User: A glutamate sits among arginines on one helix of my target, a bacterial nucleotide pyrophosphohydrolase, and I have a nanobody design facing it.

The target sequence is MSLSALSRRARRVRELYAKLEIQRGGRPWSRAELAQGFVGDVGDLMKLLMAKDGRRPAAQLDAKLAHEFGDCLWCLLVLAEASDVDLAKAFNATMDELELRLAPKKRTKKL

The starting nanobody is QVQLQESGGGLVQAGGSLRLSCAASGNILPNSSNGWYRQAPGKEREFVAAIFPYNPNAYADSVKGRFTISRDNAKNTVYLQMNSLKPEDTAVYYCASNFNAYWGQGTQVTVSS

This is the structural model for those sequences.
């Protein structure tokens, strides 16, 4: 499934959340509020990774971790779209830059 | 970057109608969610209506049945048809795009009793 297909699916879910937010709080969450939620989800992911490192494997912990990765990806997809960022293009451009910067050097500095 | 310009505000008697327009310029986002908000003097900005690419439109309870949001993608314009206007609808109306990342400068609507 392409990143654009995932983004369309994430947008449908975002719209469903927006309708609930209107019903419950009178308005959709702003982009800034969505970003705050993402920070919370990243913290939850970190806690699950720390718990998994310190414990025996457990199916409930593995399922929670997989779910939290899904939540974090959803947030990134929604935030990127709300910010006019083509996420696939941005990711590939970042990887290209990092590959150049981290590549082994021979004698490429100023002569 | 999207720039938004509202128009169509004015003075109208209670029970009357107005249609607001929100024209987008610059970098156009035809798949974004769009919305209308309003702010009365001394009050916080409140949600009025939203139009979505994939789901039915949404409305604040106070305007359901009276207001209709619509979009003309060819003109890159969002509309708010306001019918059966009441004095409590008096406010500056703002359009917003991309979940409130971009805002217009607003248009005044005044409903006299």
């Amino acid at each position: 499934m392409s990143l654009s297909a995932l983004s369309r699916r994430a947008r449908r879910v975002r719209e469903l959340y927006a309708k609930l937010e209107i019903q419950r709080g009178g308005r959709p969450w702003s982009r800034a509020e969505l970003a705050q939620g993402f920070v919370g989800d990243v913290g939850d992911l970190m806690k699950l990774l720390m718990a998994k490192d310190g414990r025996r494997p457990a199916a409930q912990l593995d399922a929670k971790l997989a779910h939290e990765f899904g939540d974090c990806l959803w947030c990134l997809l929604v935030l990127a779209e709300a910010s006019d960022v083509d996420l696939a293009k941005a990711f590939n451009a970042t990887m290209d830059e990092l590959e150049l910067r981290l590549a082994p050097k021979k004698r490429t500095k100023k002569l | 970057q999207v720039q938004l310009q509202e128009s169509g505000g004015g003075l109208v008697q209670a029970g009357g109608s107005l249609r607001l327009s929100c024209a987008a310029s610059g970098n156009i986002l035809p798949n974004s969610s769009n919305g209308w908000y309003r702010q009365a003097p001394g009050k916080e900005r409140e949600f009025v209506a939203a139009i979505f690419p994939y789901n039915p439109n949404a409305y604040a309870d106070s305007v359901k049945g009276r207001f209709t949001i619509s979009r003309d993608n060819a003109k890159n314009t969002v509309y708010l048809q306001m019918n059966s206007l009441k004095p409590e609808d008096t406010a500056v109306y703002y359009c917003a795009s991309n979940f409130n990342a971009y805002w217009g400068q607003g248009t005044q609507v005044t409903v006299s009793s």

How should I read the effects of changing it?

Expert: Every structure and every effect on binding here is a computed prediction, not a measurement. Each round is compared with the incumbent, the best design so far. Numbering runs sequentially along each chain, without an antibody scheme.

User: Does p.Phe52Asn, in the nanobody's CDR2, improve the fit?

Expert: No, predicted binding worsens sharply. Phe52 lies against the target's Glu15, Ala18 and Lys19, and with asparagine no reliable pose emerges. A small polar amide probably cannot replace the ring's broad contact with the helix.

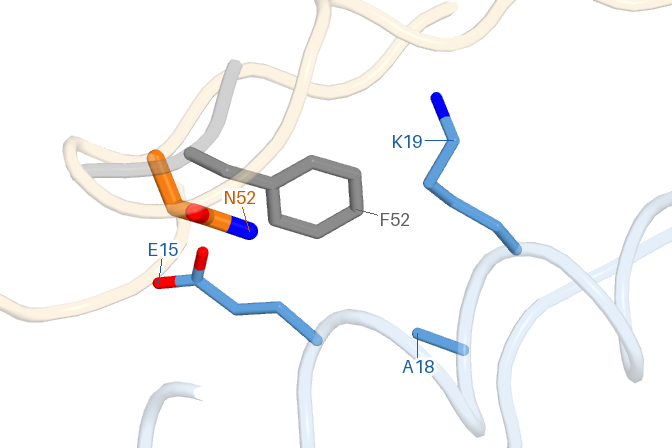
The change p.Phe52Asn is overlaid on the incumbent's pose by target Glu15, Ala18 and Lys19, with the old side chain gray, the new one orange and target residues blue. Each close-up shows one of several predicted models, with close polar atoms joined by dashes; the description keeps to bonds found in a majority of the models.

User: What happens with p.Asn31Trp in CDR1?

Expert: Predicted binding stays roughly level, so the starting design remains. Asn31 only grazes the target's Arg11, whereas tryptophan rests against it. The added contact brings no evident benefit.

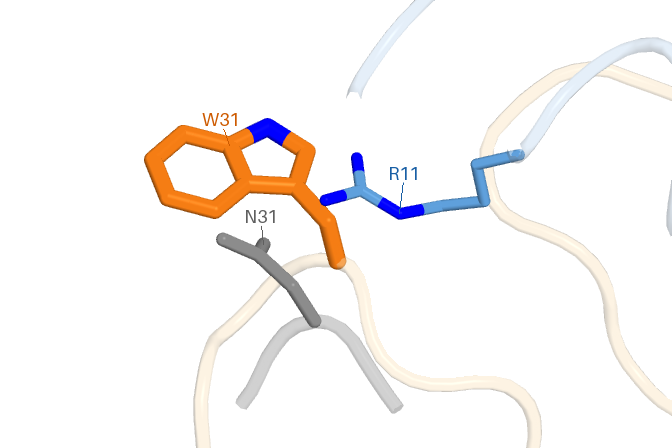
The change p.Asn31Trp is shown beside target Arg11.

User: Do p.Leu29Gly in CDR1 and p.Pro56Val in CDR2 together weaken or strengthen the grip?

Expert: They are predicted to weaken it greatly. Leu29 has no lasting target contact, while Pro56 has a backbone hydrogen bond with the target's Lys19. The variant cannot be placed confidently. Adding glycine or removing proline could loosen a loop, but their effects cannot be separated here.

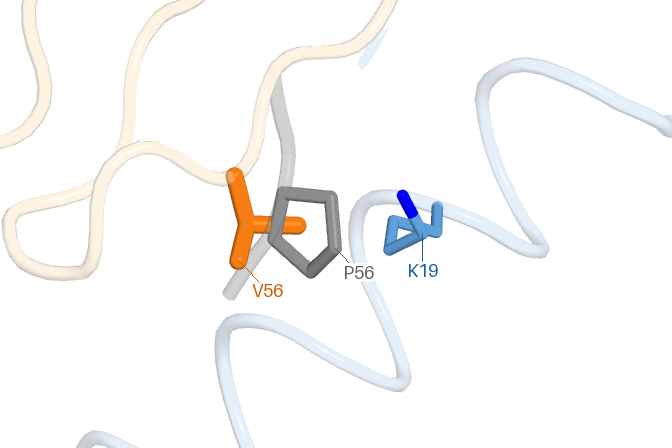
The change p.Pro56Val is overlaid on the incumbent's pose near target Lys19.

User: With p.Asn31Tyr and p.Ser33Ala in CDR1, should we expect improvement?

Expert: No, expect a decline. Asn31 and Ser33 only brush the target's Arg11 and Glu15, respectively, and the variant's placement is uncertain. Such faint contacts do not explain the loss.

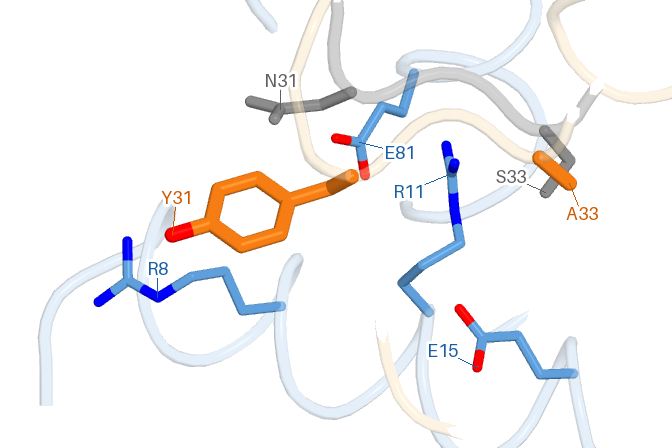
The changes p.Asn31Tyr and p.Ser33Ala are shown with target Arg8, Arg11, Glu15 and Glu81.

User: Does p.Tyr54Trp make CDR2 more complementary to the target?

Expert: No, modelled binding worsens. Tyr54 hydrogen-bonds to the target's Arg11, lies against Arg11, Arg12 and Glu15, and has a backbone hydrogen bond with Glu15. Tryptophan yields no dependable pose, perhaps because it is bulkier and lacks an oxygen to accept a hydrogen bond from arginine.

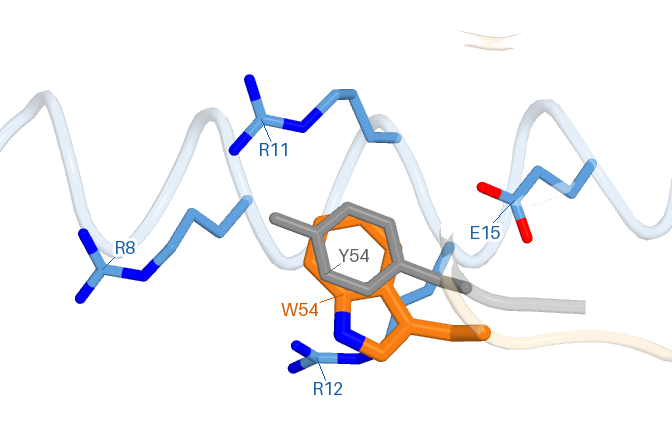
The change p.Tyr54Trp is shown among target Arg8, Arg11, Arg12 and Glu15.

User: What if we go with p.Phe52Lys?

Expert: Predicted binding gets much weaker. The ring covering the target's Glu15, Ala18 and Lys19 is gone, and no convincing complex forms. Lysine could in principle pair with Glu15, but a flexible charged chain seems a poor substitute for a flat nonpolar face.

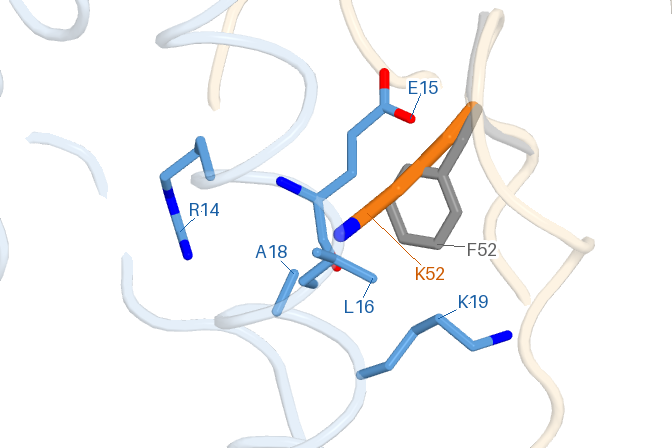
The change p.Phe52Lys is overlaid on the incumbent's pose near target Glu15, Ala18 and Lys19.

User: Does p.Asn55Asp in CDR2 loosen or tighten the hold?

Expert: It loosens it considerably in the prediction. Asn55 nestles against the target's Glu15, hydrogen-bonding through both backbone and side chain. Aspartate, which gives no trustworthy pose, has nearly the same shape but trades a hydrogen-bond donor for a negative charge that likely repels Glu15.

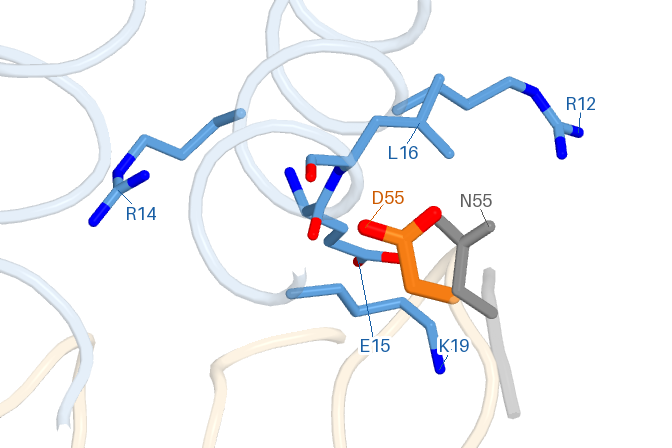
The change p.Asn55Asp is overlaid on the incumbent's pose near target Arg12, Glu15 and Lys19.

User: Should we expect a gain from p.Asn57Arg, also in CDR2?

Expert: No, expect a steep decline. Asn57 makes only glancing contact with the target's Lys19, and the arginine variant has no settled placement. Repulsion from that lysine is conceivable, but the contacts leave so large a loss unexplained.

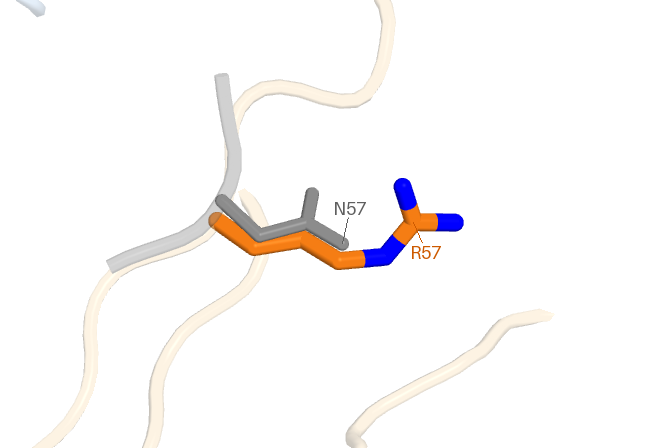
The change p.Asn57Arg is shown, with no target residue close enough to draw.

User: Do p.Asn98Ala and p.Phe99Ser in CDR3 improve the interface?

Expert: No, computed binding is far worse. Asn98 hydrogen-bonds to the target's Asp84, Phe99 leans on its Arg14, and the variant has no credible pose. Shrinking both plausibly strips away CDR3's hold, though either change could be the main cause.

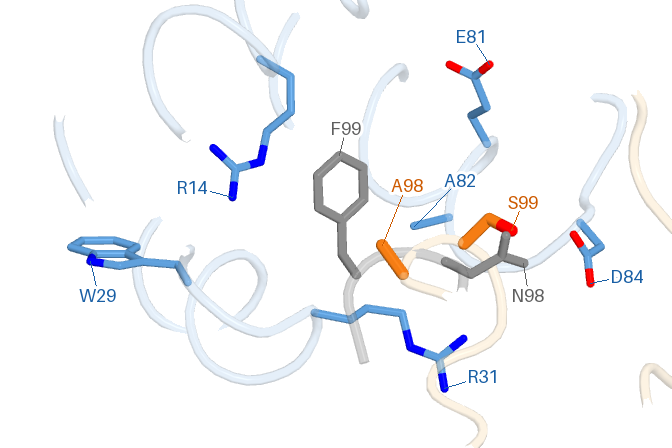
The changes p.Asn98Ala and p.Phe99Ser are overlaid on the incumbent's pose near target Arg14, Ala82 and Asp84.

User: What happens to binding with p.Phe99Met alone?

Expert: It is predicted to improve, and this variant becomes the incumbent. Phenylalanine rests only on the target's Arg14. Methionine keeps that contact, reaches Ser30, Arg31, Leu34 and Ala82, and gains a backbone-to-backbone hydrogen bond with Arg31. Its flexible nonpolar chain apparently settles where the rigid ring cannot, outweighing a lost hydrogen bond between the nanobody's Tyr102 and the target's Asp84.

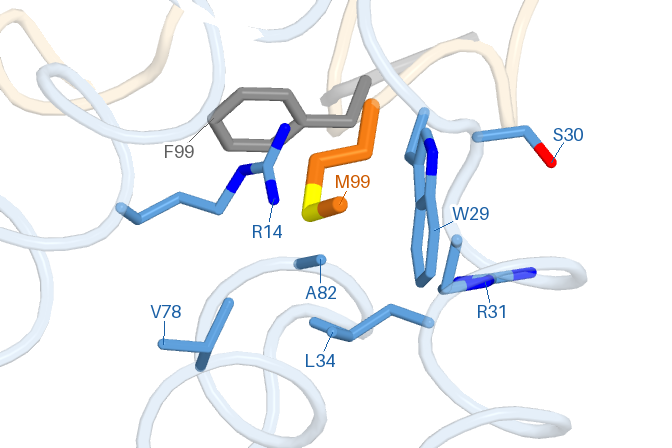
The change p.Phe99Met is shown among target Arg14, Ser30, Arg31, Leu34 and Ala82.

User: Do p.Asn31Lys and p.Tyr54Asp weaken or strengthen the grip?

Expert: Neither, the predicted grip is essentially unchanged, so the pair is not kept. Asn31, which in the incumbent has a backbone hydrogen bond with the target's Arg11, becomes a lysine that merely skims Arg11 and Glu81. Asp54 replaces tyrosine's hydrogen bond to Arg11 with a salt bridge and keeps the Arg12 contact and the backbone bond to Glu15, but brings its charge close to that glutamate. The nanobody's framework Tyr37 also gains contact with the target's Arg27. Gains and losses may cancel.

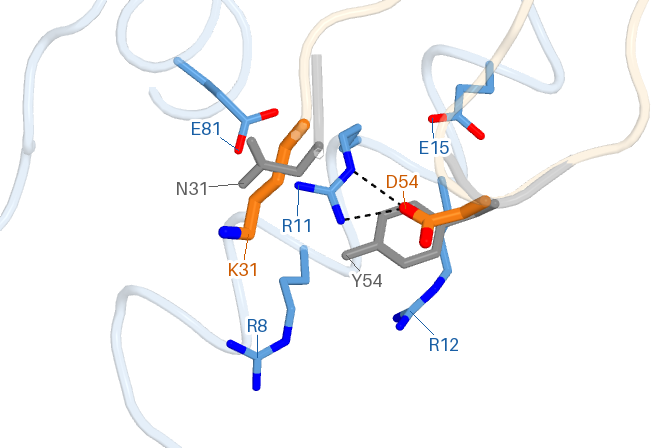
The changes p.Asn31Lys and p.Tyr54Asp are shown with target Arg11, Arg12, Glu15 and Glu81.

User: If we introduce p.Tyr54Lys, should the binder improve?

Expert: No, expect a large drop. Tyrosine's contacts with the target's Arg11, Arg12 and Glu15 give way to an uncertain pose. A positive charge beside those arginines is probably repelled.

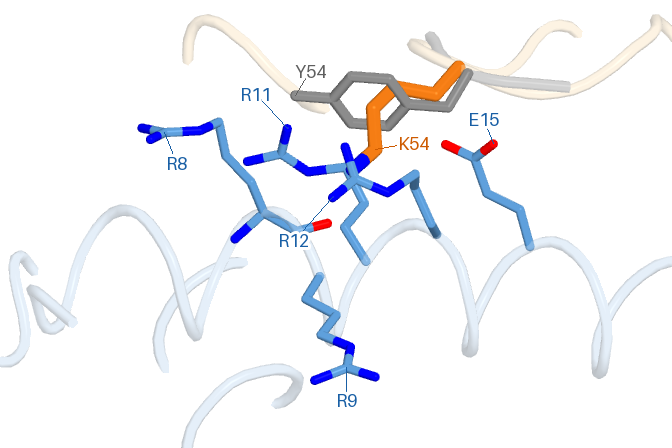
The change p.Tyr54Lys is overlaid on the incumbent's pose near target Arg8, Arg11, Arg12 and Glu15.

User: Does p.Phe52Asp suit the target better?

Expert: No, predicted binding falls steeply, with no reliable complex. As with asparagine and lysine, losing the ring over the target's Glu15, Ala18 and Lys19 is the likely cause, whatever charge replaces it.

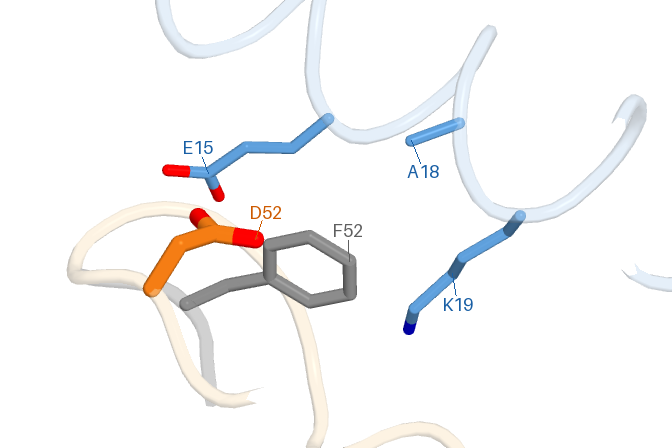
The change p.Phe52Asp is overlaid on the incumbent's pose by target Glu15, Ala18 and Lys19.

User: What does p.Tyr54Glu do to binding?

Expert: Modelled binding improves, so it joins Met99 in the incumbent. Glutamate keeps tyrosine's packing against the target's Arg11, Arg12 and Glu15 and the backbone bond to Glu15, while turning the hydrogen bond with Arg11 into a salt bridge. Being longer than aspartate, it may reach the arginine while holding its charge clear of Glu15, although aspartate appears only alongside another change.

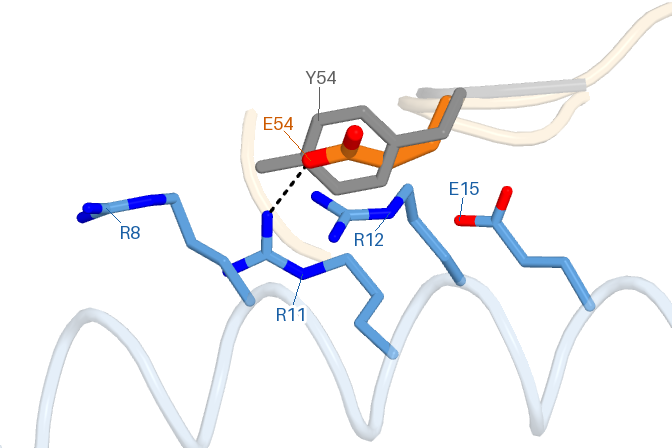
The change p.Tyr54Glu is shown among target Arg8, Arg11, Arg12 and Glu15.

User: On this incumbent, does p.Phe52Asn weaken or strengthen the hold?

Expert: It weakens it drastically in the prediction. Phe52 still covers the target's Glu15, Ala18 and Lys19, and asparagine again leaves the pose unresolved. Glu54 and Met99 apparently cannot compensate.

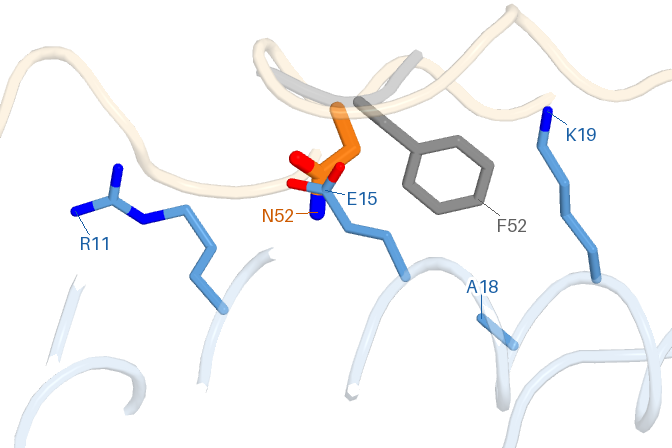
The change p.Phe52Asn is overlaid on the incumbent's pose near target Arg11, Glu15, Ala18 and Lys19.

User: Should we expect improvement from p.Asn31Asp with p.Met99Phe?

Expert: No, expect a severe decline. Asn31 now rests on the target's Arg11, Met99 sits among its Arg14, Ser30, Arg31, Leu34 and Ala82, and the variant cannot be positioned with confidence. Undoing the methionine probably contributes, but the starting design does find a pose with Phe99, so Asp31 may matter too.

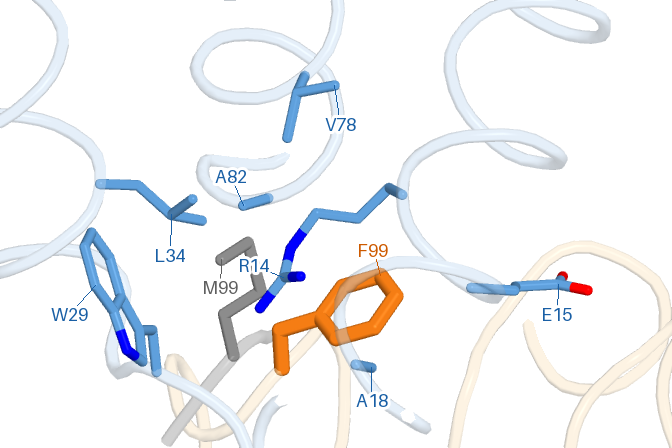
The change p.Met99Phe is shown among target Arg14, Trp29, Leu34 and Ala82.

User: Do p.Asn55Thr and p.Pro56Arg improve complementarity?

Expert: Yes, predicted binding improves, and both enter the incumbent. Thr55 preserves asparagine's packing and hydrogen bonds with the target's Glu15, and adds contact with Arg12 and a hydrogen bond to Lys19. Arg56 keeps proline's backbone bond with Lys19. A hydroxyl that both donates and accepts hydrogen bonds plausibly suits this mixed-charge spot, but neither change can be credited alone.

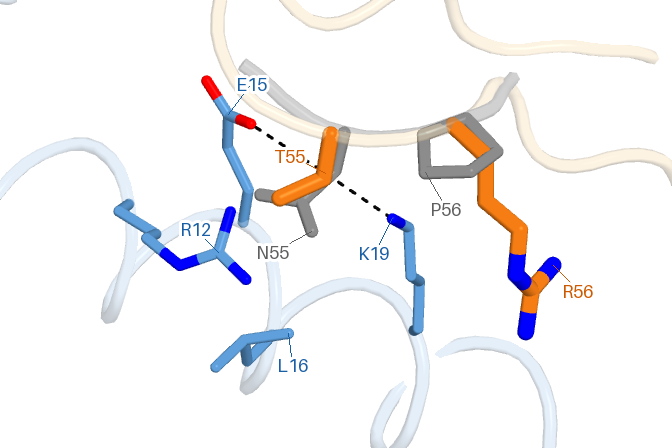
The changes p.Asn55Thr and p.Pro56Arg are shown with target Arg12, Glu15, Leu16 and Lys19.

User: What happens with p.Asn27Ser in CDR1?

Expert: Little changes in the prediction, and the incumbent stays. Neither asparagine nor serine keeps in contact with the target, which likely explains the indifference.

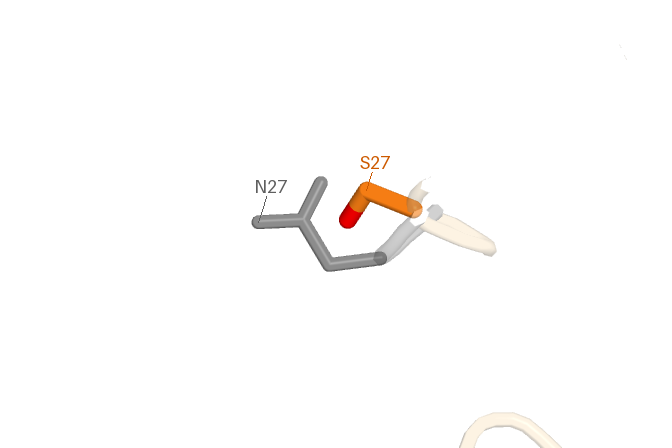
The change p.Asn27Ser is shown, with no target residue near enough to draw.

User: Which design comes out best overall?

Expert: The one carrying p.Tyr54Glu, p.Asn55Thr, p.Pro56Arg and p.Phe99Met. It is predicted to bind far better than the start, though its modelled interface is only moderately certain.

Its sequence is QVQLQESGGGLVQAGGSLRLSCAASGNILPNSSNGWYRQAPGKEREFVAAIFPETRNAYADSVKGRFTISRDNAKNTVYLQMNSLKPEDTAVYYCASNMNAYWGQGTQVTVSS

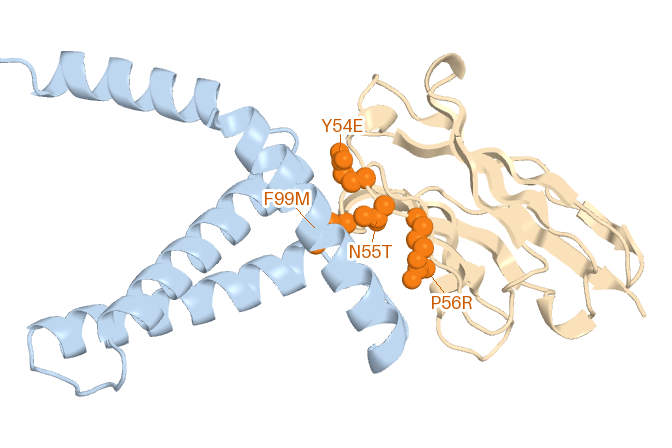
The whole final complex has the target in pale blue, the binder in pale orange and the side chains that differ from the start as orange spheres.

User: What does this target want from a binder?

Expert: The predictions favor a CDR2 fitted closely around the target's Glu15. That means phenylalanine at binder position 52 covering Ala18 and Lys19, glutamate at 54 pairing with Arg11, and a neutral hydrogen-bonding residue at 55, best seen as threonine alongside Arg56.

In CDR3 they favor flexible, nonpolar methionine at 99, reaching the target's Leu34 and Ala82, with Asn98 bonding to its Asp84. The binder's framework Phe47 rests on the target's Ile22, Arg27 and Pro28, though no round tests it, and no CDR1 change shows a gain.

The predictions argue against small polar or charged replacements at binder position 52, lysine or tryptophan at 54, aspartate at 55, arginine at 57, and shrinking 98 and 99 together.